Target, an HPr family phosphocarrier protein from Bacillaceae: MIEKKVTVLLKHGLQARAGSKFVEKASAFNSDINIIKNGRLVVGKSIMGVMTLAVRQGEEIYLTADGTDEQNAIVALETFLLNKE

Starting design, an 87-residue minibinder: SDVMRVIKLFKNDLPALYRFIYKKSGGNRRTTRRIINALRNGDYDSAEKLYKDIGIDASEEIAFYRRSVKLIKEGRYDELEEYLKSL

This is the structural model for those sequences.
């Protein structure tokens, strides 16, 4: 399992479009993916979880990946979260 | 479209939630199935109560699910889009 602190740089955070794109990208990995904001943990492959976490630009989260492709998942998802566009 | 992506993701949401709930329940397949079936059947009051029984406050998640699933089933995609933007 890898846990990594990420400051989200997405222009609109994980709202709507970015949130659904995150879930779609996370769902392509075999690893379990979670996002933790202020102690609240949600399932990164669940639209229900990601959309209700309300992550805004500039907020810190913990991204976790646990599985056979955990390193690839962390790299890809962190890169997505750090994209200012 | 963003709405169509969300609708597609809802179709696969329950398998992802199953793994999480199973771990949180201490590997209890019966409890996990009860929560998943409540969500599948739209019994959101039961789902919220069952989540609480395993130590999870899912009130925000259940509210999101209740409204989103209703809008999807009724084909009210413009309203779903506005709701998603409000989050």
């Amino acid at each position: 399992m890898i846990e990594k602190k990420v400051t989200v740089l997405l222009k609109h955070g994980l709202q709507a479009r970015a949130g659904s794109k995150f879930v779609e990208k996370a769902s392509a990995f075999n690893s379990d993916i979670n996002i933790i904001k202020n102690g609240r943990l949600v399932v990164g492959k669940s639209i229900m979880g990601v959309m209700t976490l309300a992550v805004r630009q500039g907020e810190e989260i913990y991204l976790t990946a646990d599985g056979t492709d955990e390193q690839n998942a962390i790299v890809a998802l962190e890169t997505f979260l750090l994209n200012k566009e | 479209s963003d709405v169509m992506r969300v609708i597609k993701l809802f179709k696969n949401d329950l398998p992802a939630l199953y793994r999480f709930i199973y771990k949180k329940s201490g590997g209890n397949r019966r409890t996990t199935r009860r929560i998943i079936n409540a969500l599948r059947n739209g019994d959101y009051d039961s789902a919220e109560k069952l989540y609480k029984d395993i130590g999870i406050d899912a009130s925000e998640e259940i509210a999101f699910y209740r409204r989103s699933v209703k809008l999807i089933k009724e084909g009210r995609y413009d309203e779903l889009e506005e709701y998603l933007k409000s989050l």

The target's site centres on the hydrophobic helix residues I47, M48 and M51, with charged R17, E24, D32 and R40 around them. The binder meets it mainly through helices 1 and 4. All structures and binding effects here are computed, not measured. Each variant is compared with the parent sequence, the best design at that point.

## L87->P

Problem: Binder L87, in the terminal loop, rests against target M51. What happens with proline there?

Solution: The variant underperforms in silico and is set aside. Proline leaves M51 and only grazes target R56, so the likely cost is lost hydrophobic cover.

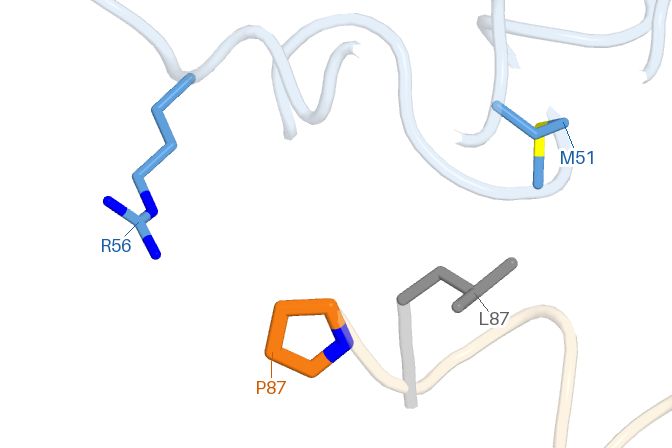
L87->P, with the old side chain gray, the new one orange, and target M51 and R56 blue. Dashes in these pictures mark polar contacts in a single prediction; the description keeps to bonds found in a majority of the models.

## E61->Q

Problem: On binder helix 4, E61 forms a salt bridge with target R40 and touches target M48. Does its charge matter?

Solution: Glutamine is predicted to be tolerated, and the parent sequence stays. It keeps M48 and adds target T52, perhaps offsetting the lost bridge.

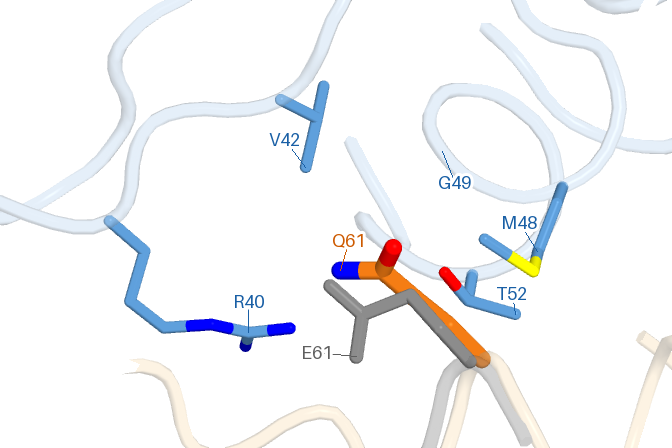
E61->Q beside target R40, M48 and T52.

## A16->E

Problem: Binder A16, on helix 1, lies against target K45. How does glutamate fare beside that lysine?

Solution: This mutation is predicted to be damaging and is dropped. Glutamate touches K45 without forming a salt bridge, while binder K23 loses its bridge to target D32, a possible cause.

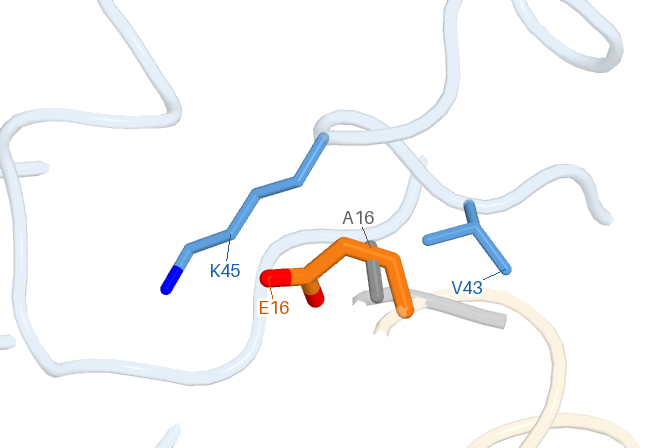
A16->E near target V43 and K45.

## L87->F

Problem: What if phenylalanine replaces binder L87 against target M51?

Solution: The variant outperforms the parent sequence in silico and takes its place. The ring covers target M51 and T52, and its backbone hydrogen-bonds to target Q15. Broader coverage probably explains the contrast with proline, since both variants lose binder F64's contact with target I47.

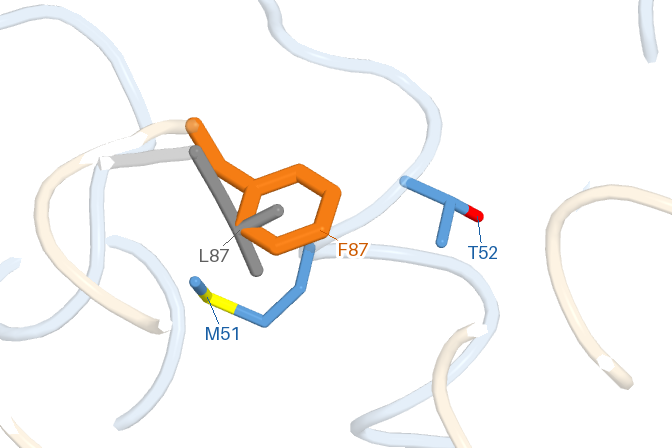
L87->F with target M51 and T52.

## D2->E

Problem: Binder D2, early in helix 1, leans on target R17. What does a longer acid do?

Solution: It underperforms in silico, so aspartate stays. Glutamate keeps R17 and hydrogen-bonds to target S20, but binder V6 loses target I47. The extra length may fit poorly here.

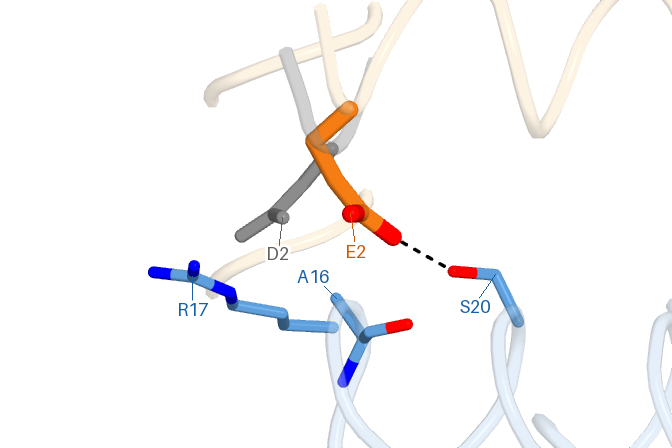
D2->E beside target A16, R17 and S20.

## E60->K

Problem: Binder E60, on helix 4, forms a salt bridge with target R40. What follows from reversing its charge?

Solution: The predicted effect is neutral, and E60 remains. Lysine puts a positive charge near R40 but also touches it and target T52, which may compensate.

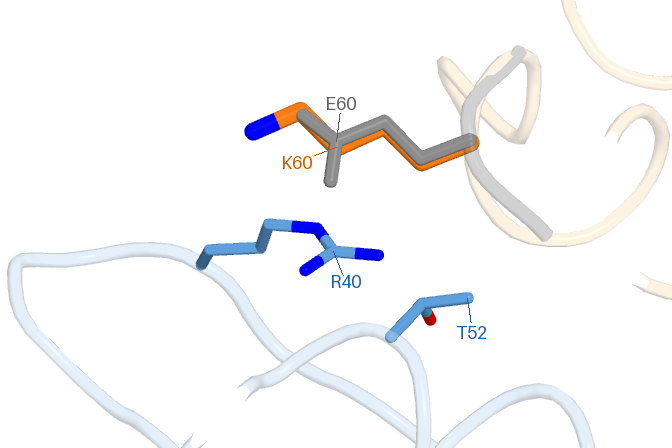
E60->K with target R40 and T52.

## Y65->K

Problem: Also on helix 4, binder Y65 contacts target M48. How does lysine compare?

Solution: Lysine is predicted to be advantageous and joins the parent sequence. It still contacts M48, and binder E60 gains target T52. Binder R5 no longer sits near the like charge of target K21, although binder D13 loses hydrogen bonds to target S46 and I47. These mixed changes offer no clear explanation.

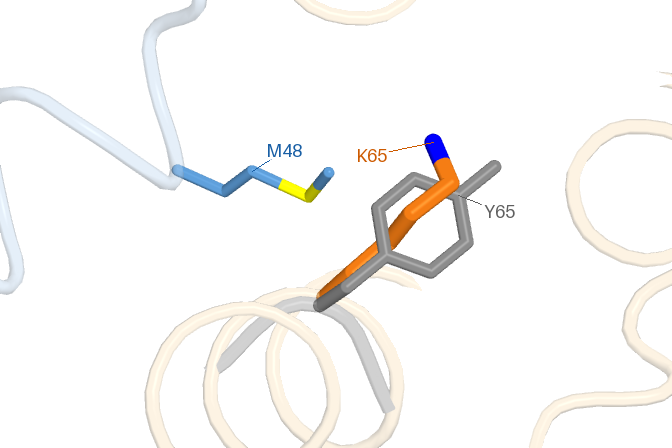
Y65->K against target M48.

## D2->E with K65 present

Problem: Binder D2 now both touches target R17 and forms a salt bridge with it. How does glutamate do in this setting?

Solution: It again underperforms in silico and is discarded. It gains contact with target A16 and hydrogen bonds to target S20 and the R17 backbone, but loses the bridge. Both attempts suggest that the shorter acid has the better geometry.

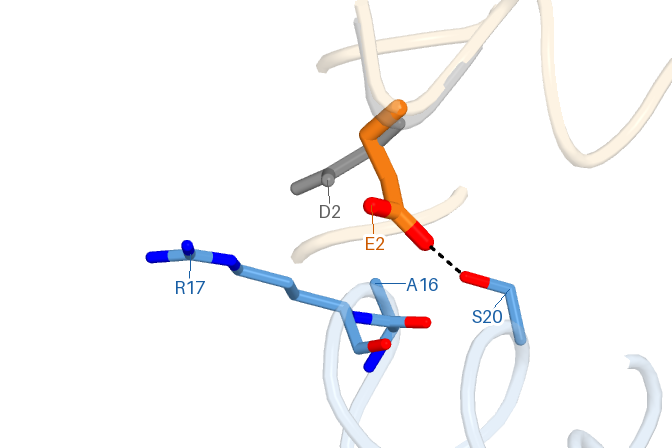
D2->E near target A16, R17 and S20.

## E60->K with K65 present

Problem: Binder E60 now touches target T52 as well as pairing with target R40. What does lysine change here?

Solution: The swap is predicted to be tolerated but is not adopted. Lysine keeps T52 and sits near the positive R40, while binder D13 regains its hydrogen bond to target S46. This salt bridge appears dispensable.

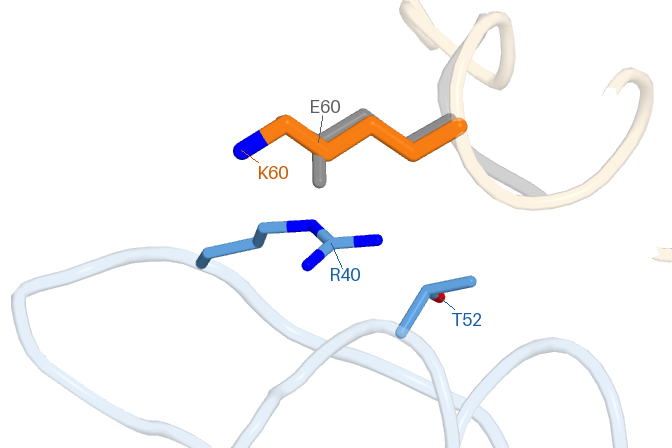
E60->K beside target R40 and T52.

## F10->M

Problem: On helix 1, binder F10 presses against target I47. What comes of exchanging the ring for methionine?

Solution: This variant outperforms the parent sequence in silico and is carried forward. Methionine keeps I47, binder D13 recovers its hydrogen bond to target S46, and binder R5 settles against target E24. A flexible side chain may let the helix seat better.

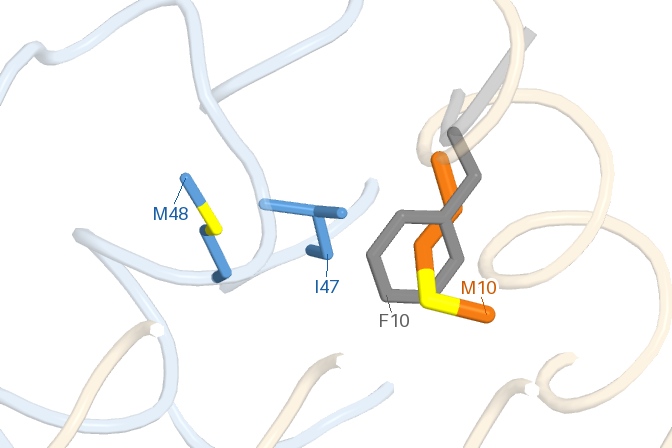
F10->M with target I47 and M48.

## V6->I

Problem: Binder V6, a turn away, also touches target I47. Does an extra carbon make a difference?

Solution: The two perform about equally in silico, so valine stays. Isoleucine keeps I47 and reaches target A16, while binder R5 loses contact with target K21, possibly an even trade.

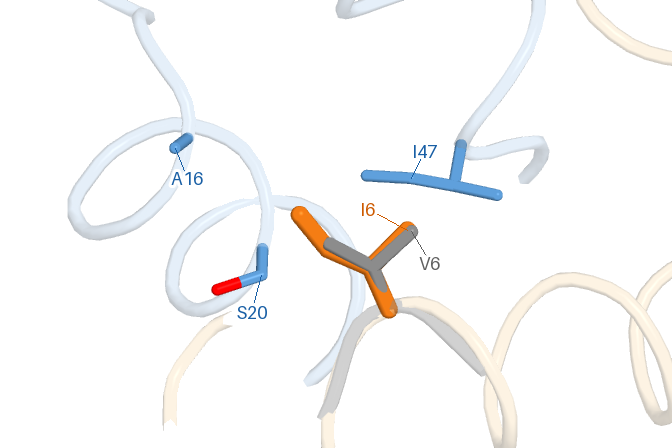
V6->I among target A16, S20 and I47.

## N12->K

Problem: Binder N12, on helix 1, has no lasting contact with the target. What does lysine bring?

Solution: Little change is predicted, and the parent sequence stands. Lysine finds no steady partner either, which probably explains the result.

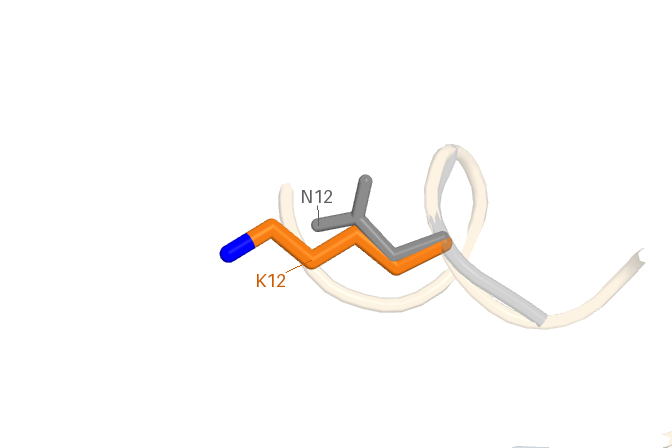
N12->K, with no target residue close enough to draw.

## F20->K

Problem: Binder F20, on helix 1, covers the target strand residues L41 and V43. How does lysine serve there?

Solution: The mutation is predicted to be damaging and is left behind. Lysine touches both residues and hydrogen-bonds to the L41 backbone, but binder K23 loses its salt bridges to target D32 and D66. The ring probably suits this nonpolar patch better and may help position K23.

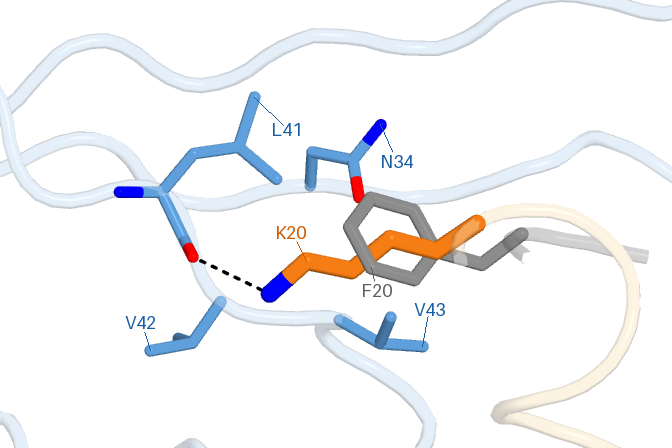
F20->K beside target N34, L41, V42 and V43.

## L84->A

Problem: Binder L84, on helix 5, now only brushes target A16 and M51. What happens when it shrinks to alanine?

Solution: The variant underperforms severely in silico, and leucine stays. The binder can no longer be placed reliably on the target. Such light contacts do not explain this; leucine may instead support the binder's own fold.

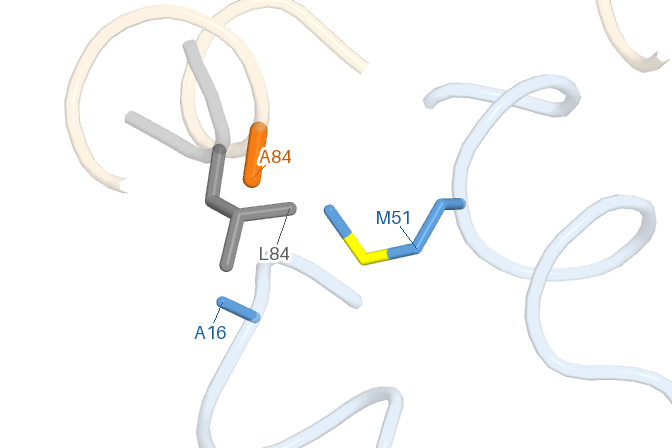
L84->A laid onto the parent sequence's pose, with target A16 and M51.

## R33->N

Problem: Binder R33, on helix 2, makes no persistent target contact. Does asparagine alter anything?

Solution: It is predicted to be tolerated, leaving the parent sequence unchanged. Asparagine also lacks a steady contact, so the position probably lies outside the interface.

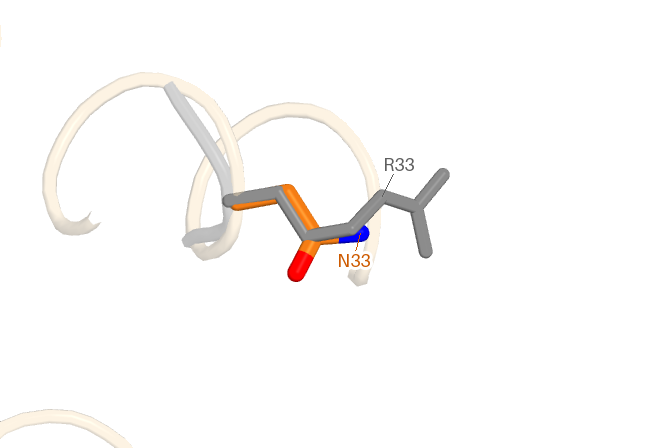
R33->N, with no target residue near enough to show.

## V6->W

Problem: What if tryptophan takes the place of binder V6 against target I47?

Solution: Tryptophan is predicted to be highly damaging and is rejected. It reaches target A16, S20, I47 and M51, yet binder D2 loses its packing against target R17, and binder R5 loses its hydrogen bond to target S20 and contact with target K21. Since isoleucine fits, the much larger ring probably displaces its neighbours.

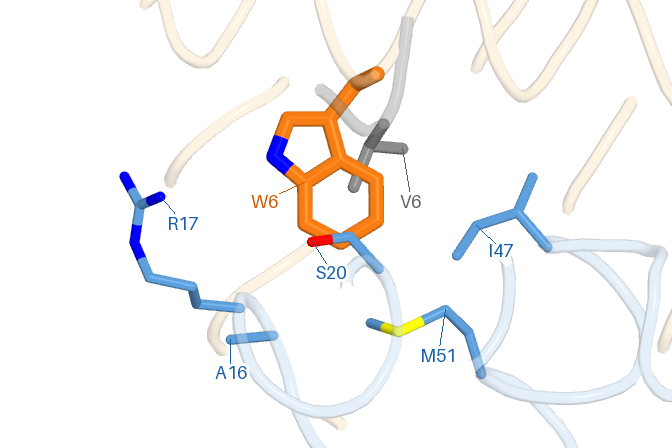
V6->W among target A16, R17, S20, I47 and M51.

## What the target favors

The best design combines L87->F, Y65->K and F10->M and far outperforms the start in silico: SDVMRVIKLMKNDLPALYRFIYKKSGGNRRTTRRIINALRNGDYDSAEKLYKDIGIDASEEIAFKRRSVKLIKEGRYDELEEYLKSF

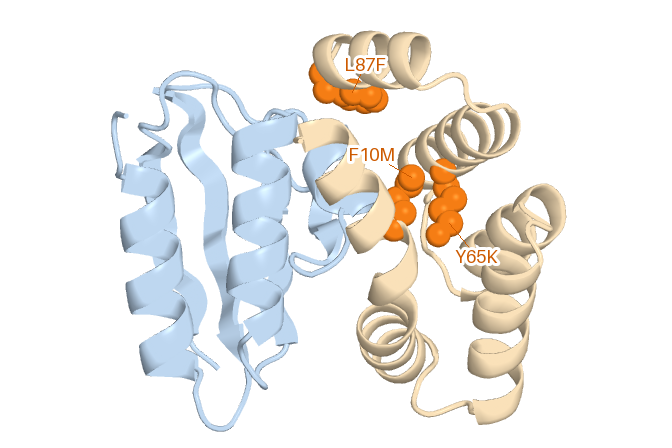
The final complex, with the target pale blue, the binder pale orange and the mutated side chains as orange spheres.

The predictions favor hydrophobic cover for target I47, M48, M51 and T52. On the binder, that means a compact residue at 6, methionine at 10 and phenylalanine at 87, alongside the untested L9, L17 and F64. Lysine is preferred to tyrosine at 65, phenylalanine to lysine at 20, and leucine should stay at 84 despite its faint contacts.

At the rim, the predictions favor a short acid at binder position 2, facing target R17, and apparently the bridge from binder K23 to target D32. Either binder E60 or E61 can individually give up its bridge to target R40. The binder changes to avoid are great bulk at 6, glutamate at 2 or 16, lysine at 20, alanine at 84 and proline at 87.